Substitutions in a nanobody against an NTF2-related export protein

The target was the NTF2-related export protein from Saccharomycetales.

Target sequence: MTESHSFYNQFFKALDGYRQNLPQFLRPDTAIVWCGNPIGGGEAFLQMYAQMPETQHDVTEYNVHPLMGGNGAISMTLNTSGKVKFGSERGQNVMGFSAIFFLRKDPGSSQVQITSMSYRLVHKPSDATLQM

Starting nanobody, numbered sequentially along its chain: QGQLVESGGGLVQPGGSLRLSCADAGSFFNYLYTAWYRQAPGKERELVARIYFFGLTEYADFVKGRFTISRDNAKSTLYLQMNSLKPEDTAMYYCARLDLPAFFFRQYWGQGTRVTVSA

Backbone model:
């Protein structure tokens, strides 16, 4: 299991049912854009997400790109995409999502930190097949 | 700026319908949700319905399918269609929004519109 694979599993699990675990990924200076809106750091994100309905993310695709990390730090970008269900009802409030993370793990730290993230909801793909 | 301005309240008989409107100067995409609340005399303000910017709607249990929240993004107007009204629905109805924050959440309220359901 790679650092990025472990991170997104833990992060989305925290979003989806273990929100008390979210602070470990976030800092006061984490740069956040959520659905086109700037969010002023990790605490504001936590306050916003506490007001969100229940979510269930299914990450179906990801890409990781290592970045040049200085002084023993690991840095990377991580793109994730998939589906998210909103609410606890069996109804079909399912949308696509895409989330991009800039991640940093300092030497000796057990925890990956989000330096920035961008999360966006996307329209559910149509039944029609895209052609090029 | 954004003063929320409700309209559409009034006196109606049981079983009747009303449509409440809430005009707002801002864009619904800058809010986490917009909502209708109500407050009957001597009772606490309670949520009636809300709609998140991504389209999810939530209703209080007492609504039981009688009310529908909707919005017109081009007109920046929130609606509450109220059908099958009961005397228990008598209250001041408030429009509210919760802005997406830079640092803090801010919930804004309108002045309210009165709904009276009586024979």
């Amino acid at each position: 299991m790679t650092e990025s694979h472990s991170f997104y599993n833990q992060f989305f699990k925290a979003l989806d049912g273990y929100r008390q675990n979210l602070p470990q990924f976030l800092r006061p200076d984490t740069a956040i854009v959520w659905c086109g809106n700037p969010i002023g750091g990790g605490e504001a994100f936590l306050q916003m997400y506490a007001q969100m309905p229940e979510t269930q993310h299914d990450v179906t695709e990801y890409n990781v790109h290592p970045l040049m990390g200085g002084n023993g730090a690991i840095s990377m970008t991580l793109n994730t995409s998939g589906k998210v269900k909103f609410g606890s009802e069996r109804g079909q409030n399912v949308m696509g999502f895409s989330a991009i993370f800039f991640l940093r793990k300092d030497p000796g730290s057990s925890q990956v930190q989000i330096t920035s993230m961008s999360y966006r909801l996307v329209h559910k793909p149509s039944d029609a097949t895209l052609q090029m | 700026q954004g003063q929320l301005v409700e309209s559409g309240g009034g006196l109606v008989q049981p079983g009747g319908s009303l449509r409440l409107s809430c005009a707002d100067a801002g864009s619904f995409f800058n809010y986490l949700y917009t909502a209708w609340y109500r407050q009957a005399p001597g009772k606490e303000r309670e949520l009636v319905a809300r709609i998140y910017f991504f389209g999810l709607t939530e209703y209080a249990d007492f609504v039981k399918g009688r009310f529908t929240i909707s919005r017109d993004n081009a007109k920046s107007t929130l609606y509450l269609q109220m059908n099958s009204l009961k005397p228990e629905d008598t209250a001041m109805y408030y429009c509210a929004r919760l802005d997406l924050p830079a640092f803090f959440f801010r919930q804004y309220w309108g002045q309210g519109t009165r709904v009276t359901v009586s024979a």

Every structure and every effect on binding described here was predicted by computer, and none was measured.

The first candidate carried Phe105Arg in the nanobody's CDR3 loop, where the phenylalanine had rested against Gln47, Met48 and Gln51 on a target helix. It was a poorer predicted binder than the starting sequence, which remained the working design. The complex could not be modelled reliably, but a charged side chain probably suited this partly nonpolar patch badly.

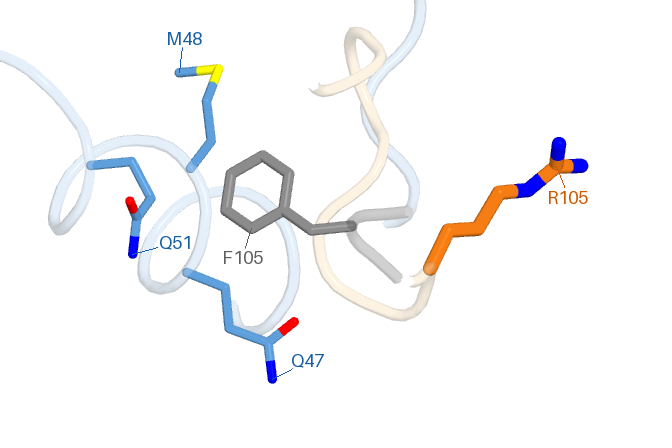
Phe105Arg is overlaid on the earlier pose, with the old side chain gray, the new one orange and target Gln47, Met48 and Gln51 blue. These views use one predicted model apiece and draw its polar contacts as dashes; the discussion ignores those that don't recur across predictions.

Phe105Thr replaced the same helix-facing ring with a small, polar, branched side chain. Predicted binding was about the same, and the substitution was not kept. The threonine touched only target Gln47 but formed a backbone hydrogen bond to it, which may have offset the lost packing.

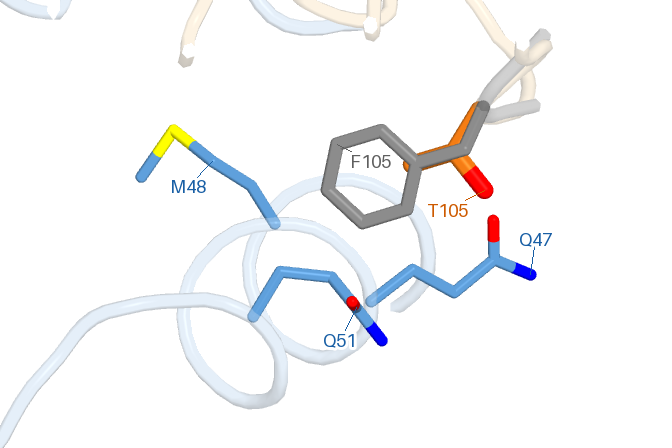
Phe105Thr is shown beside target Gln47, Met48 and Gln51.

In CDR2, Phe54Tyr added a hydroxyl to a ring nestled among target Met52, Pro53, Phe86 and Leu121. Predicted binding became far weaker, and no dependable arrangement of the two proteins emerged. Those neighbors are all nonpolar, so the hydroxyl may have lacked room, or a hydrogen-bond partner to repay the cost of leaving water.

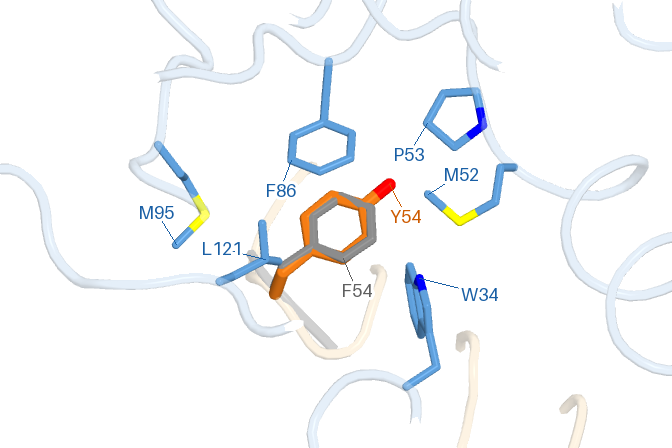
Phe54Tyr is overlaid on the earlier pose among target Trp34, Met52, Pro53, Phe86, Met95 and Leu121.

Phe104Leu altered a CDR3 residue that had no lasting contact with the target. The candidate was a comparable predicted binder and was set aside. Leucine made no lasting contact either, and although the backbone hydrogen bond from binder Ala102 to target Gly40 disappeared, the ring at position 104 seemed to contribute little.

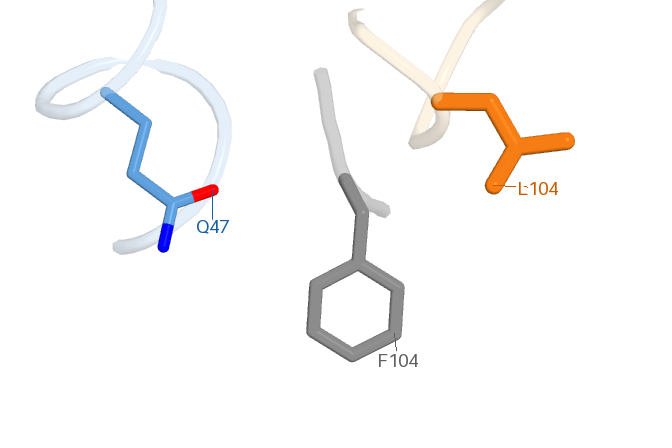
Phe104Leu is shown with target Gln47.

The next candidate combined Leu32Ser and Tyr33Ser in CDR1 with Leu56Thr in CDR2. Binder Leu32 had leaned on target Gln51, which Tyr33 only grazed, while Leu56 had met target Pro53, Phe86 and Asn93. This was a far poorer predicted binder, with no reliable placement on the target. Small polar residues probably removed useful nonpolar surface, though no single substitution could be blamed.

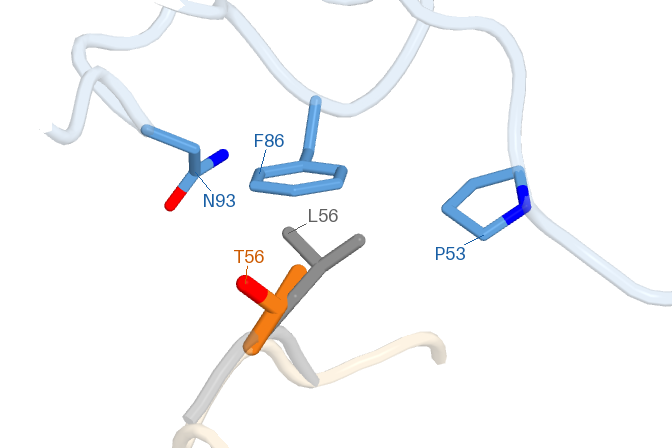
Leu56Thr is overlaid on the earlier pose near target Pro53, Phe86 and Asn93.

Phe105Ile exchanged the ring lying on target Gln47, Met48 and Gln51 for a branched hydrocarbon. Predicted binding was stronger, and this became the working design. Isoleucine packed against Gln47 and made a backbone hydrogen bond to it, while binder Phe53 gained contact with target Leu121. Threonine had made the same local contacts, so these alone did not explain the gain. A compact, wholly nonpolar side chain may have seated the loop better.

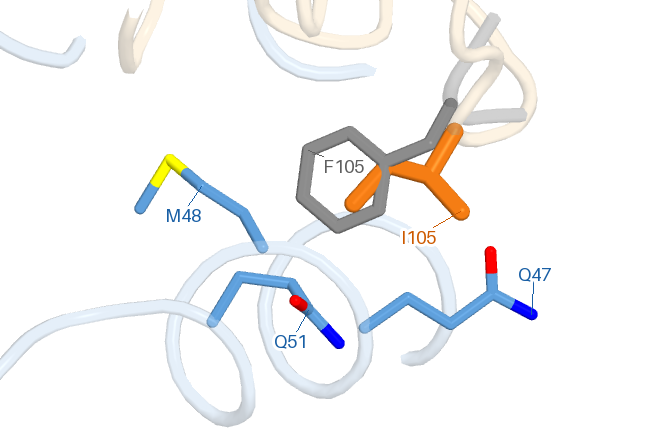
Phe105Ile is shown beside target Gln47, Met48 and Gln51.

Tyr52Phe, Phe54Tyr and Ala102Tyr were then made together. Binder Tyr52 had lain on target Pro53 and hydrogen-bonded to the backbone of Gln51, Phe54 had occupied its nonpolar pocket, and Ala102 had paired its backbone with that of target Gly40. Predicted binding was far weaker, and the new contacts were uncertain. Phe54Tyr had been very damaging alone and could have accounted for the loss.

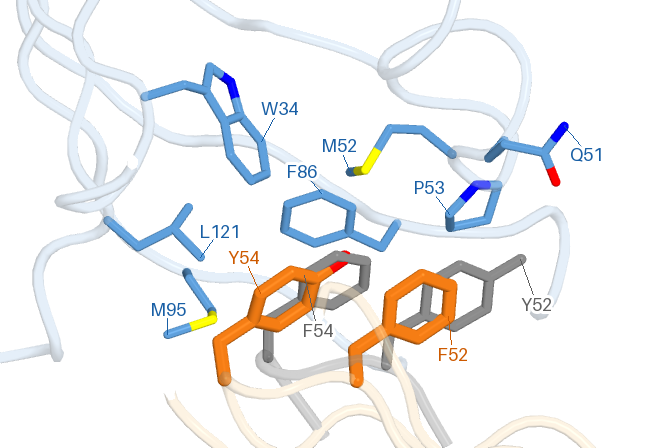
Phe54Tyr and Tyr52Phe are shown with target Trp34, Gln51, Met52, Pro53, Phe86, Met95 and Leu121.

Tyr52Val removed both the ring that met target Pro53 and the hydroxyl that reached the Gln51 backbone. The result was a poorer predicted binder. Valine still touched Pro53, but the hydrogen bond was gone, and binder Phe54 traded target Met52 and Pro53 for Met95. A large ring at position 52 may therefore have helped to brace CDR2.

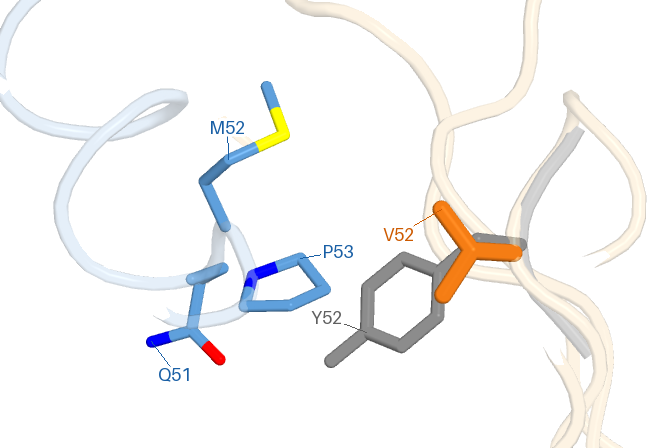
Tyr52Val is shown beside target Gln51, Met52 and Pro53.

Another candidate joined the pocket substitution Phe54Tyr to Leu100Asn and Pro101Ala in CDR3. Leu100 had contacted target Asn37 and Met48, and Pro101 had fitted against target Ile39, Ala44 and Met48, with a backbone hydrogen bond to Gly40. It proved a far poorer predicted binder and could not be positioned with confidence. Phe54Tyr again offered a sufficient explanation, although lost nonpolar packing in CDR3 may have contributed.

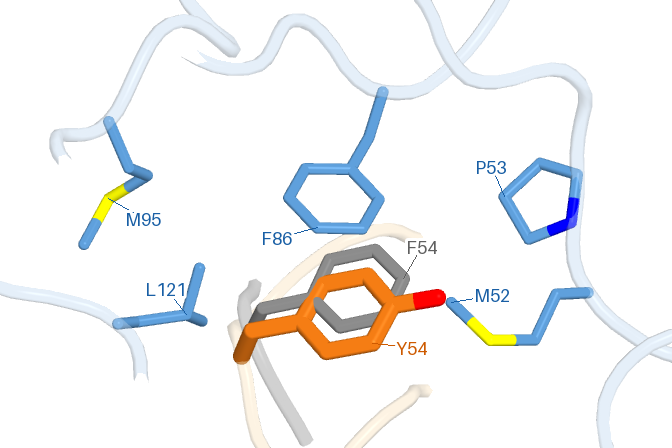
Phe54Tyr is shown among target Met52, Pro53, Phe86, Met95 and Leu121.

Leu100Phe enlarged the CDR3 side chain that lay against target Asn37 and Met48. The candidate was a better predicted binder and became the working design, now carrying both Ile105 and Phe100. The ring kept the leucine's partners and also reached target Ile39, probably filling the nonpolar space between loop and helix more completely.

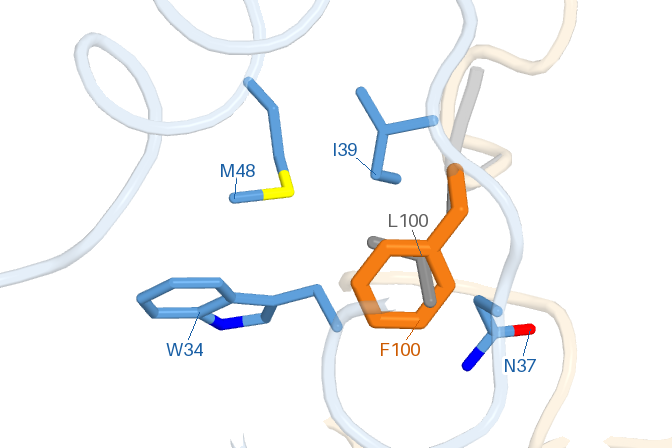
Leu100Phe is shown with target Trp34, Asn37, Ile39 and Met48.

Tyr33Gln, Tyr52Ala and Ala102Asn came next. Tyr33 had brushed target Gln51, Tyr52 had engaged target Gln51 and Pro53, and Ala102 had bonded to the backbone of target Gly40. Predicted binding was far weaker, with no trustworthy model of the complex. Losing the ring at position 52 was a plausible cause, given the valine result, but the effects could not be separated.

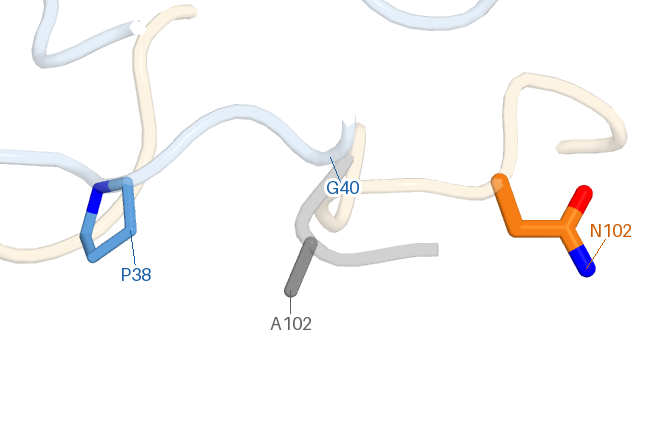
Ala102Asn is overlaid on the earlier pose near target Pro38 and Gly40.

Phe54Gly was combined with Leu98Ile and Phe100Tyr. Phe54 had filled the pocket around target Phe86, Leu98 in CDR3 had touched target Gln51, and Phe100 had covered target Asn37, Ile39 and Met48. This candidate was a far poorer predicted binder whose placement remained unresolved. Glycine would have emptied the pocket and loosened the loop, a likely cost that left the other two substitutions hard to judge.

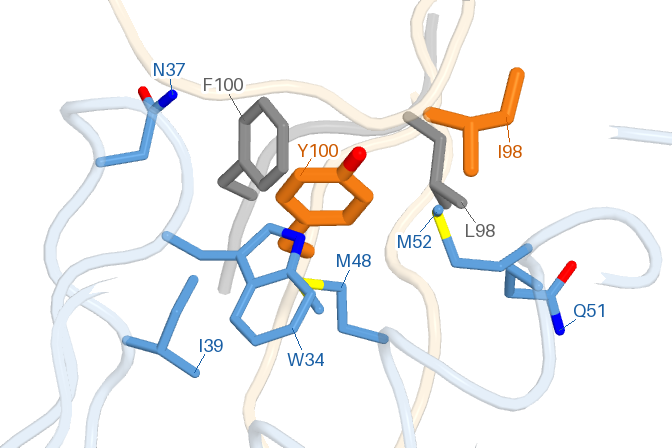
Phe100Tyr and Leu98Ile are overlaid on the earlier pose with target Trp34, Asn37, Ile39, Met48, Gln51 and Met52.

The following candidate carried Tyr52Leu, Ala102His and Ile105Thr. Tyr52 had contacted target Gln51 and Pro53, Ala102 had bonded to target Gly40, and Ile105 had rested on target Gln47 and Gln51. Predicted binding was far weaker. Leucine retained Pro53, histidine added target Pro38, threonine added a hydrogen bond to Gln47, and binder Arg50 bonded to the Gln51 backbone. However, the hydrogen bonds of binder Tyr52 and Phe29 disappeared, Leu32 left target Met52, and Phe54 left target Pro53. The new polar contacts apparently could not make up for those losses.

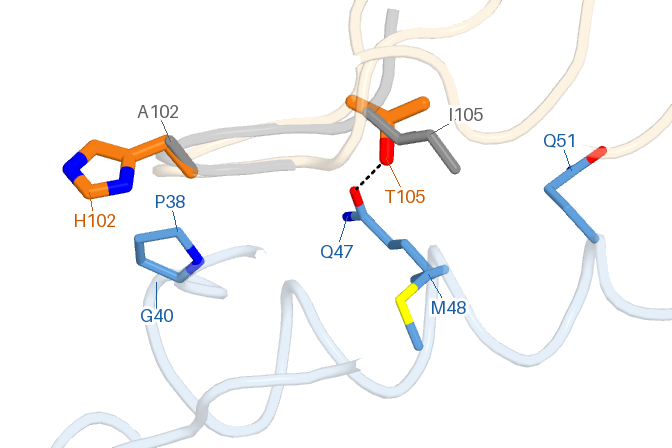
Ile105Thr and Ala102His are shown with target Pro38, Gly40, Gln47, Met48 and Gln51.

Leu32Phe placed a ring where leucine had met target Gln51 and Met52. Predicted binding was essentially unchanged, so leucine stayed. The ring additionally reached target Met48, but hydrogen bonds from binder Phe29 to target Asn37 and from binder Tyr52 to target Gln51 were lost. The gain and the losses may have cancelled.

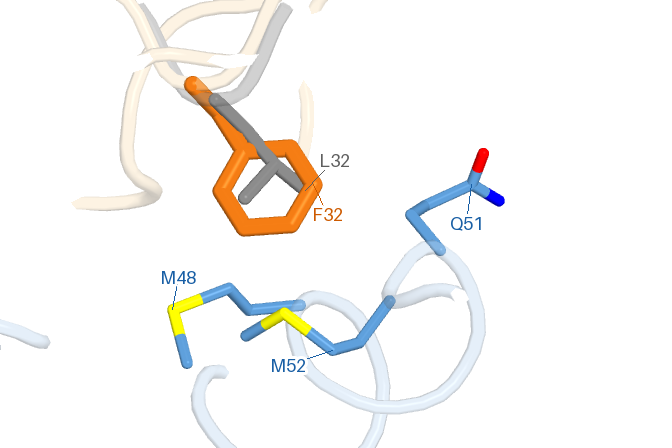
Leu32Phe is shown beside target Met48, Gln51 and Met52.

Ala102Phe enlarged a residue that had engaged the target only through its backbone bond with Gly40. It gave a similar predicted binder and was not carried forward. Phenylalanine kept that bond and lay over target Pro38 and Gly40, but binder Pro101 lost its own bond to Gly40, perhaps offsetting the added packing.

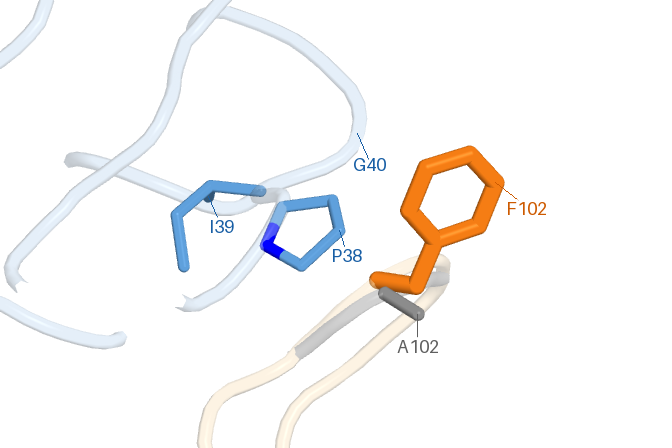
Ala102Phe is shown beside target Pro38, Ile39 and Gly40.

Pro101Arg replaced the proline that sat against target Ile39, Ala44 and Met48 and bonded to Gly40. The candidate was a far poorer predicted binder. Arginine gave up all those contacts and touched only target Asn37, while binder Ile105 shifted from target Gln51 to Met48. Proline's compact ring probably both fitted this nonpolar site and shaped the loop, as a long, charged side chain could not.

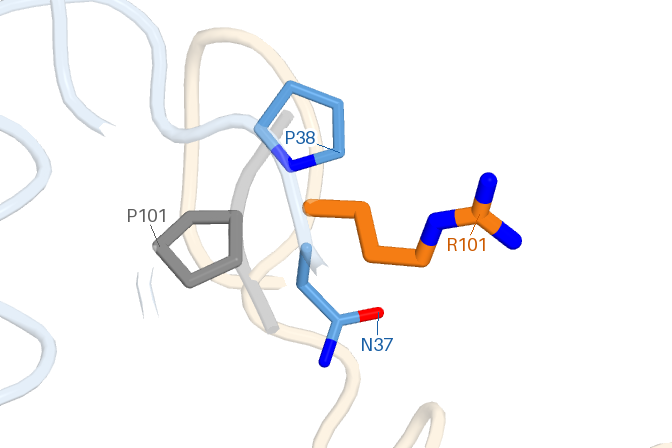
Pro101Arg is shown near target Asn37 and Pro38, with the old binder overlaid on the new pose.

Thr34Lys, Tyr52Phe and Leu56Phe were introduced together. Thr34 in CDR1 had made no persistent contact, Tyr52 had engaged target Pro53 and the Gln51 backbone, and Leu56 had touched target Pro53 and Phe86. Predicted binding was stronger, and all three entered the working design. Lys34 likewise made no persistent contact, Phe52 kept Pro53 without the hydrogen bond, and Phe56 spread across target Pro53, Phe86, Gly87 and Asn93. Binder Phe29 lost its bond to target Asn37, and Leu32 left target Gln51 and Met52. The broader packing of Phe56 was a plausible source of the gain, though no candidate isolated it.

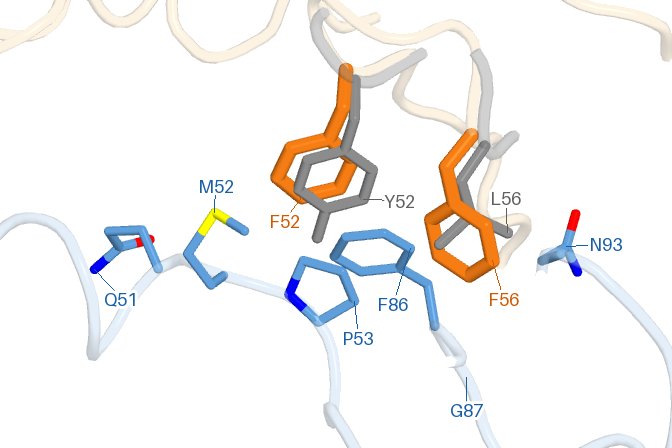
Leu56Phe and Tyr52Phe are shown with target Gln51, Met52, Pro53, Phe86, Gly87 and Asn93.

This last candidate was the best overall. Carrying Thr34Lys, Tyr52Phe, Leu56Phe, Leu100Phe and Phe105Ile, it was a far better predicted binder than the starting nanobody, and its interface was modelled with confidence.

Final sequence: QGQLVESGGGLVQPGGSLRLSCADAGSFFNYLYKAWYRQAPGKERELVARIFFFGFTEYADFVKGRFTISRDNAKSTLYLQMNSLKPEDTAMYYCARLDFPAFFIRQYWGQGTRVTVSA

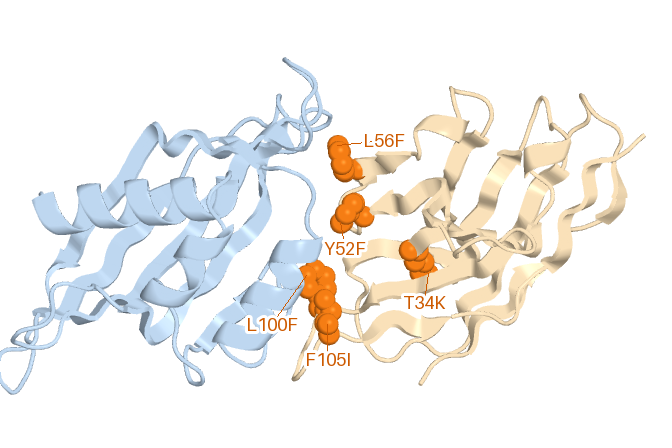
The final complex is shown with the target pale blue, the binder pale orange and the side chains that differ from the start as orange spheres.

The predictions favored a largely nonpolar interface carried by CDR2 and CDR3. In CDR2 they favored a cluster of rings: Phe54 among target Met52, Phe86, Met95 and Leu121, Phe53 against target Cys35 and Leu121, and aromatic residues at 52 and 56 around target Pro53. The hydroxyl at 52 was dispensable, at least in the final combination. In CDR3 they favored Phe100 and Pro101 over target Ile39 and Met48, a backbone at 101 and 102 able to pair with target Gly40, and a branched nonpolar residue at 105 beside target Gln47.

The changes to avoid, by these predictions, were tyrosine at binder position 54, arginine at 101 or 105, and smaller aliphatic residues at 52. Extra bulk at 32 or 102 added contacts without strengthening predicted binding, so each new contact had to be weighed against those it displaced.